Biochemist: The target is an ACT domain-containing protein from an Acidobacteriota bacterium: MAALDHRTELLPFAVSDEPGYSLTHWTQAHWSIRVWGSLGPFWADSFSLALSHARIGISRGFARQDGAGRWIADFLLSPAADAPDPSSLDFLSLASGAASAHDGGPIVLSHYALDGSPDVGPSLYLEVRGPDRLGFLGSLLRALARLELSPREMLITTREGEAFDRFYLKTLTGGVPSDDVRRALEERLDAAVRARRAGPPRPLADVAGPAA

The starting design is a 94-residue minibinder: MKKLSDVAEIEELEPGVVEIELKNGAEVDLFINDEQVQVWVDDLDNPEDGFVAQFPADSEDEDEDIYRKIVIKIQGVLYLIVIKKDGEVEVYEE

Computed backbone of the complex, before any changes:
């Protein structure tokens, strides 16, 4: 859960409900942001999609919410060379754009796993692997939001050039998703895996013999 | 107790960015600037035990050559991470 030596350099989560953020520049290419406060249950999908539209990737993330919708979230940002300087952005405005029109593209997965056992607590555990591309996280979060699933916790990583994201999902009322919701999620994720196996749309070669 | 990198593979990707792979498979990444260090821990066997922590430069009782010492516990094992002002990082298992 935490390091033993003064690792409590966490923002005081319970001290303020007001949303805030702290942006830190580490090196020319590495920025991190901590976002906190009372945010909507689906703030992260709009946040992620807005960043990807600005050509700023999220290469790592670690976010949790309490039962009252108070969040603390840390993200490692990866701006493309043509992206705006992250210090010029209003990250709270990005987090409040819940109806953002930005599109992350279709969800494609190489693998997923679900675990709804009691051992994961009052959550549905989801683990996914997919392409490391702008919009992947935001598209996934939006698909979850359409099923009214919000992560109690999410862990975002990139491993060997592949996204590897893990979520402990809950419903808006804080409980474990119903069997119907789980089934709908499985159908969506299975389709995403099938889309990966089919690959990018092919020219007529897949239907009629290729020209070469 | 003087163990150098026997417990870890350490790679400096660029000044102020260090990847540490512990022998138990956990990953510890450091981001360092002149004011603070941020630690990202991914515990592959216990993903819910991963964390992000941040520590200011300088600590009490530190050698002038030391930027910061950090103790973390992963899978029941204590690790001492020593960050020197010249950017060198050492990892010890306690």

How does it sit?

Structural biologist: Its strands lie against the target's strands. Binder W40 rests on target R60, G61, D74, F75 and L76, while binder F31, N33, Q36, Q38 and Q54 surround target W26. Binder D29 and D42 form salt bridges with target R60 and R166, respectively. All structures and binding effects here are computed, and none is measured.

Biochemist: What happens in the first round, with W to Q at position 40 and G to W at position 50?

Structural biologist: The predicted effect is strongly negative. The binder cannot be placed reliably, so there are no new contacts to interpret. Losing the broad W40 ring is a plausible cause, but the two changes cannot be separated.

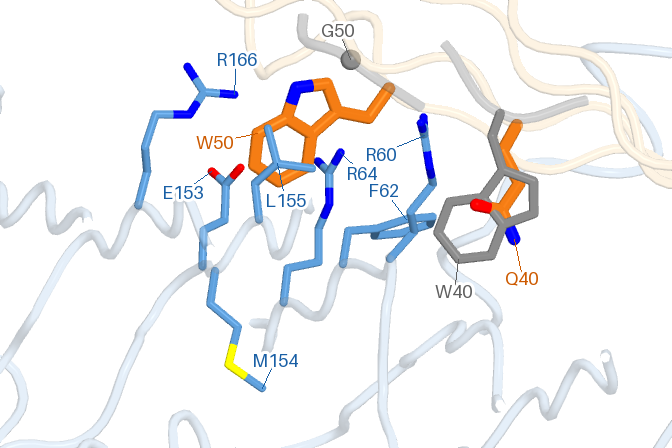
W to Q at position 40 and G to W at position 50 near target R60, F62 and L155, with old side chains gray, new ones orange and target residues blue. In every panel, a dashed line is a polar contact in that particular model; the text counts only contacts that most of the models share.

Biochemist: And R to S at position 68?

Structural biologist: That is predicted to be harmless, with no real gain. This sixth-strand arginine only grazes target H6, and serine makes no lasting contact, so there seems little to lose. The change is not kept.

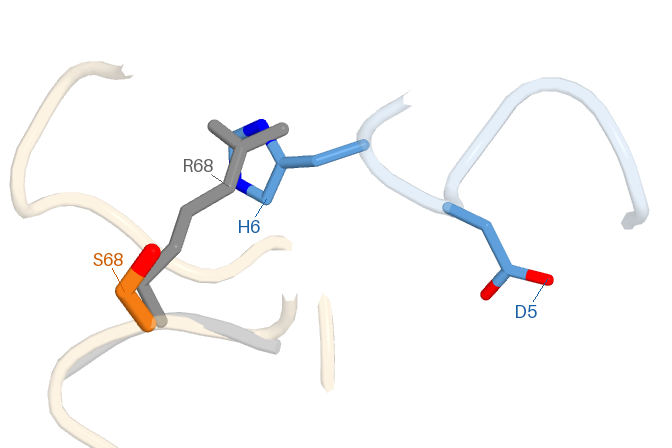
R to S at position 68, near target D5 and H6.

Biochemist: What about G to V at position 16 with Q to D at position 54?

Structural biologist: The design is predicted to bind worse. The loop valine gains contact with target T27, while position 54, on the fifth strand, trades packing against target W26 for a salt bridge with target R34. Either change could be responsible.

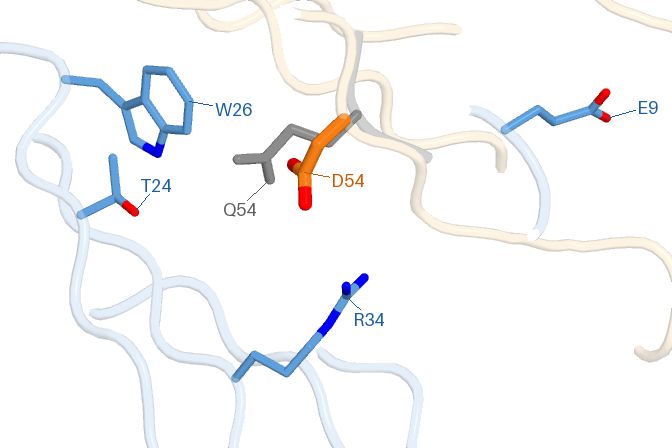
Q to D at position 54, near target W26 and R34.

Biochemist: How does V to D at position 41 fare?

Structural biologist: It is predicted to be harmful. The fourth-strand valine only brushes target R60, and aspartate finds no stable partner. Yet the binder shifts, losing the D42 salt bridge to target R166 and packing at target R159 and W26. Valine may support the interface indirectly.

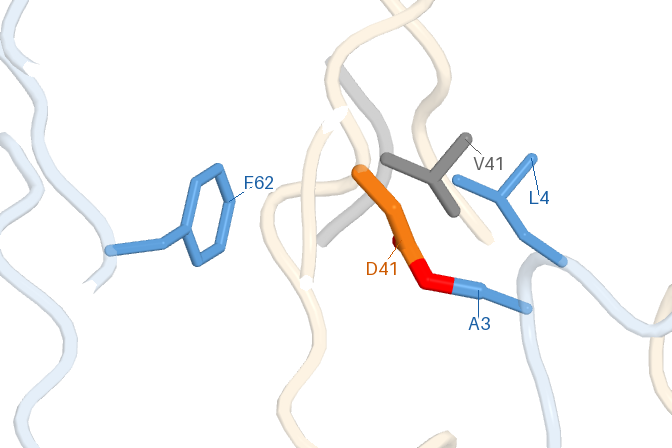
V to D at position 41, with target A3, L4 and F62.

Biochemist: And V to I at position 17?

Structural biologist: The predicted effect is neutral. Both side chains reach target H30 from the second strand, so the extra carbon apparently adds little. The starting sequence remains the best design so far.

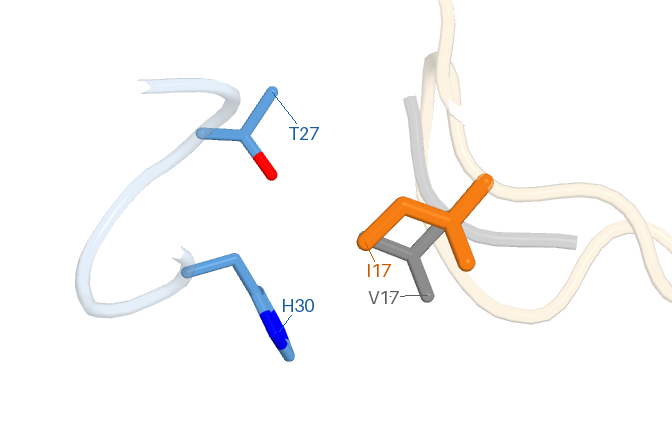
V to I at position 17, near target T27 and H30.

Biochemist: What does Q to Y at position 38 do?

Structural biologist: That version is predicted to bind far worse. Glutamine, on the fourth strand, lies against target W26 and hydrogen-bonds to target S32. Tyrosine touches both, plus target L76, but the hydrogen bond goes and the binder moves. The ring is probably too bulky here.

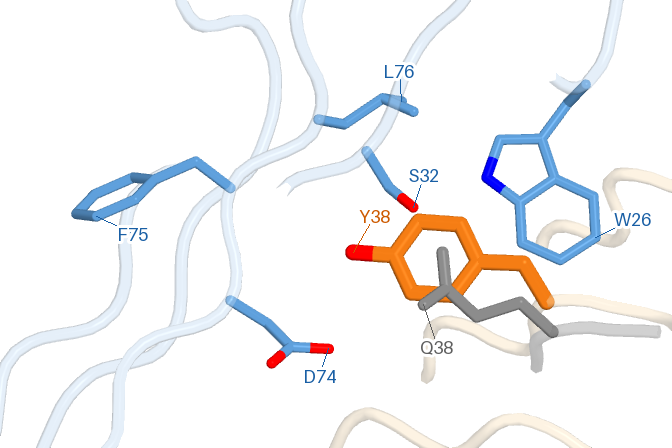
Q to Y at position 38, near target W26, S32 and L76.

Biochemist: What about G to F at position 50?

Structural biologist: It is predicted to be helpful. The loop glycine hardly reaches target F62 and R64, whereas phenylalanine settles against target F62, L155 and T157, plausibly covering a largely nonpolar patch. Binder E27 also gains a salt bridge to target R159. The change is carried forward.

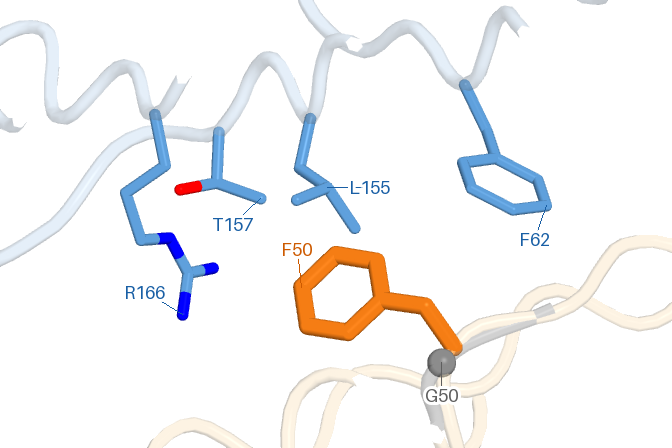
G to F at position 50, near target F62, L155 and T157.

Biochemist: And V to S at position 52?

Structural biologist: The predicted effect is positive. Valine, on the fifth strand, sits against target F62 and D74. Serine stays beside D74 and hydrogen-bonds to it, and a hydroxyl likely suits that carboxylate better than a hydrocarbon does. Hydrogen bonds also appear from binder D42 to target T157 and from the binder's L44 backbone to target R166. Serine joins the best design so far.

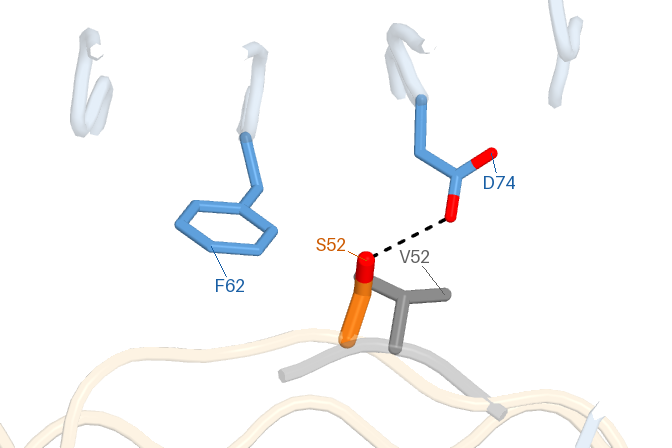
V to S at position 52, near target F62 and D74.

Biochemist: How about I to L at position 32 with A to Y at position 53?

Structural biologist: Together they are predicted to be harmful. Position 32, on the third strand, remains marginal beside target W26. On the fifth strand, tyrosine reaches target L4, H6 and E9 and hydrogen-bonds to the backbone of target H6 and R7, where alanine has no consistent partner. Binder L44 loses its backbone bond, but the contacts do not clearly explain the result.

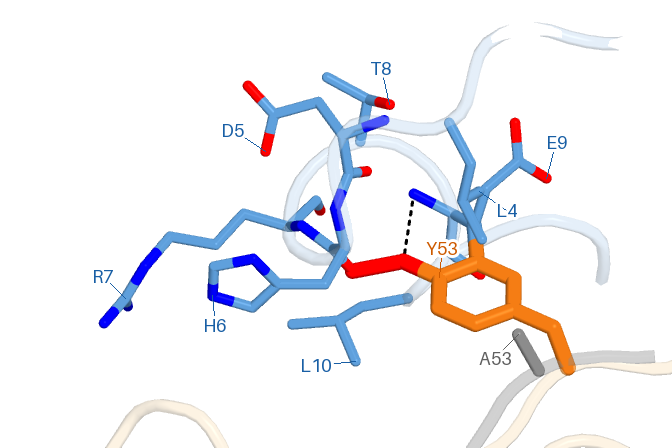
A to Y at position 53, near target L4, H6, R7 and E9.

Biochemist: What comes of F to N at position 31?

Structural biologist: The design is predicted to bind much worse. From the third strand, phenylalanine spans target W26, H30 and L76, while asparagine retains only W26. A small polar group presumably cannot cover that surface.

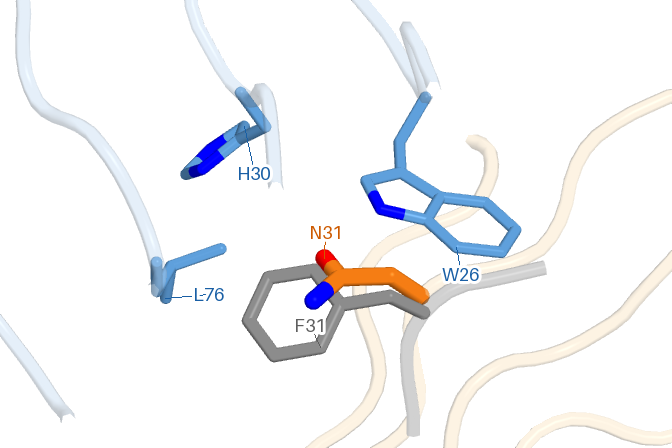
F to N at position 31, near target W26, H30 and L76.

Biochemist: And the round with Q to E at position 36 and L to E at position 44?

Structural biologist: That design is predicted to bind better. On the fourth strand, E36 keeps target W26 and adds target T24. In the loop, E44 stays against target R159 but gives up target F164 and the backbone bond to target R166. Negative charge may suit those arginines, though neither change can be credited alone. Both are kept.

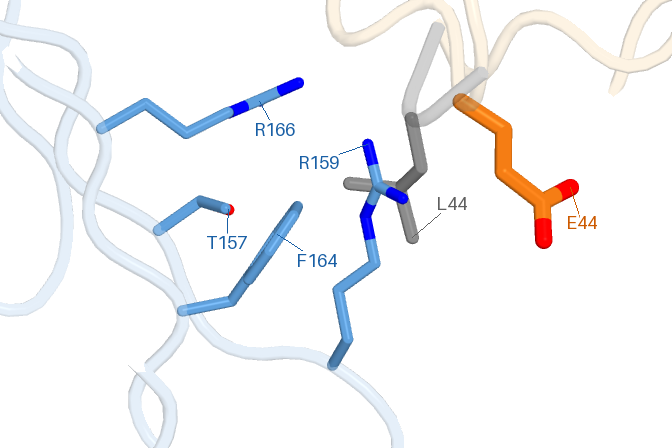
L to E at position 44, near target R159, F164 and R166.

Biochemist: What about F to L at position 50?

Structural biologist: It is predicted to be very harmful. Leucine holds on to target L155 but loses target F62 and T157, along with a backbone hydrogen bond to target R7. Neighbouring binder F51 also leaves target R7 and F62. Being hydrophobic seems insufficient without the ring's size and shape.

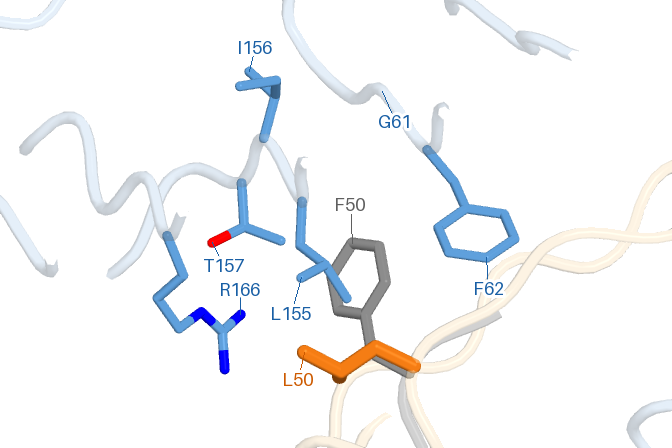
F to L at position 50, near target F62, L155 and T157.

Biochemist: And E to P at position 44 with S to V at position 52?

Structural biologist: The predicted effect is strongly negative. Proline loses target R159 and only skims target R166. Valine gains a backbone bond to target R34 but cannot offer a hydroxyl to target D74. That fits the earlier preference for serine, although proline may also contribute.

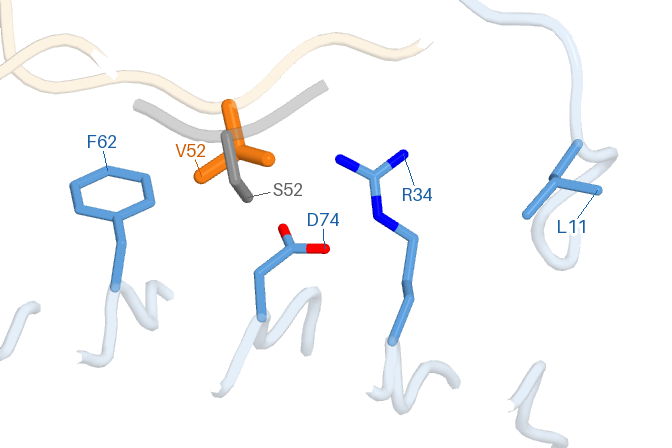
S to V at position 52, near target R34, F62 and D74.

Biochemist: How do E to Q at position 36 and F to N at position 50 fare?

Structural biologist: This version is predicted to bind far worse. Glutamine drops target T24, and asparagine, like leucine, keeps only target L155. The resemblance points to the missing ring, without clearing position 36.

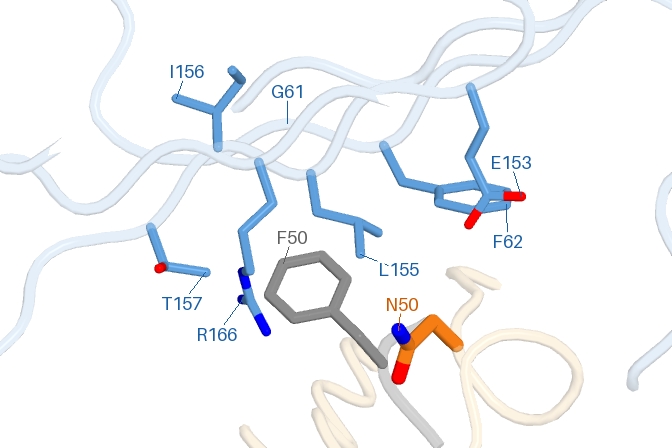
F to N at position 50, near target F62, L155 and T157.

Biochemist: What does N to V at position 33 do?

Structural biologist: The predicted effect is negative. Both residues meet target W26 from a loop, but only asparagine hydrogen-bonds to the backbone of target H25. Valine's lack of a polar side chain probably accounts for the cost.

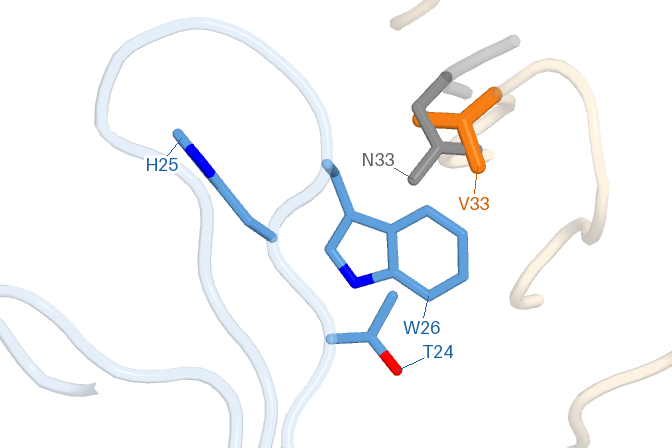
N to V at position 33, near target H25 and W26.

Biochemist: And P to E at position 47 with E to D at position 48?

Structural biologist: These loop changes are predicted to be very harmful. Proline makes only glancing contacts, while glutamate hydrogen-bonds to target Y125 but approaches target E127, which may repel it. The backbone bond at position 48 moves from target R7 to H6, and binder F51 and A53 lose target L10. Each change's share is unclear.

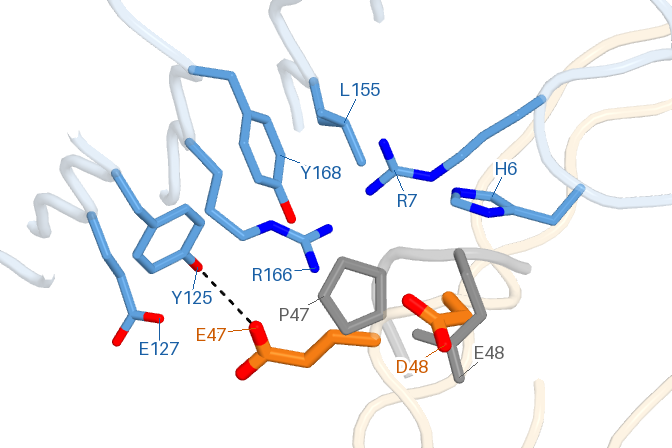
P to E at position 47 and E to D at position 48, near target H6, R7, Y125 and E127.

Biochemist: What about E to F at position 36?

Structural biologist: The design is predicted to bind much worse. Phenylalanine keeps target W26 but loses target T24, while binder F51 and K73 lose target R7 and H6, respectively. The site seems to prefer a flexible polar side chain to a ring.

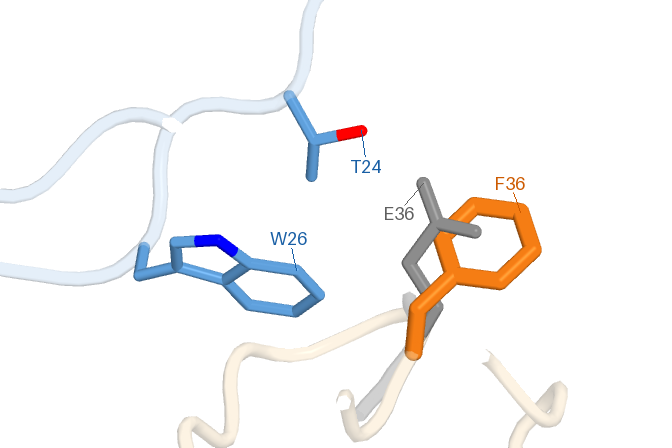
E to F at position 36, near target T24 and W26.

Biochemist: Which design is best overall?

Structural biologist: The one carrying Q to E at position 36, L to E at position 44, G to F at position 50 and V to S at position 52: MKKLSDVAEIEELEPGVVEIELKNGAEVDLFINDEEVQVWVDDEDNPEDFFSAQFPADSEDEDEDIYRKIVIKIQGVLYLIVIKKDGEVEVYEE

It is predicted to bind far better than the start. Its interface is modelled with confidence and extends onto the target helix containing H6, R7 and L10.

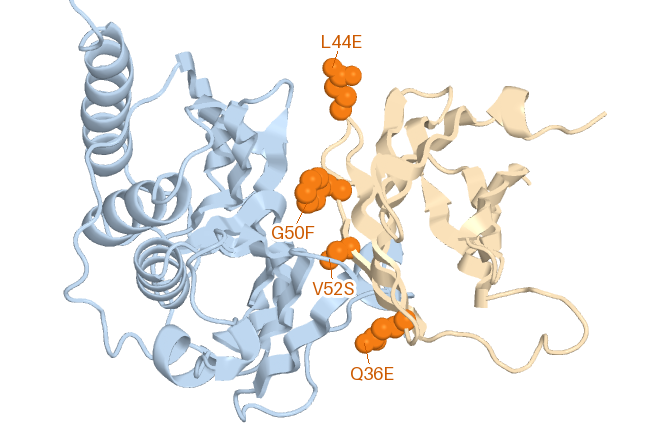
The whole final complex, with the target pale blue, the binder pale orange and side chains that differ from the start as orange spheres.

Biochemist: So what does this target want from a binder?

Structural biologist: The predictions favor aromatic packing from binder F31 against target W26, H30 and L76, and from binder F50 against target F62, L155 and T157. Binder W40 looks central too, though it is never changed alone. They also favor compact hydrogen-bonding groups: binder N33 for the target's H25 backbone, Q38 for target S32, and S52 for target D74. Acidic binder residues at 29, 42 and 44 face the target's arginines, and glutamate at 36 fits beside target T24 and W26.

They argue against shrinking the rings at binder positions 31 and 50, adding rings at 36 or 38, and placing valine at 33 or aspartate at 41. An acid near target E127 is probably also best avoided.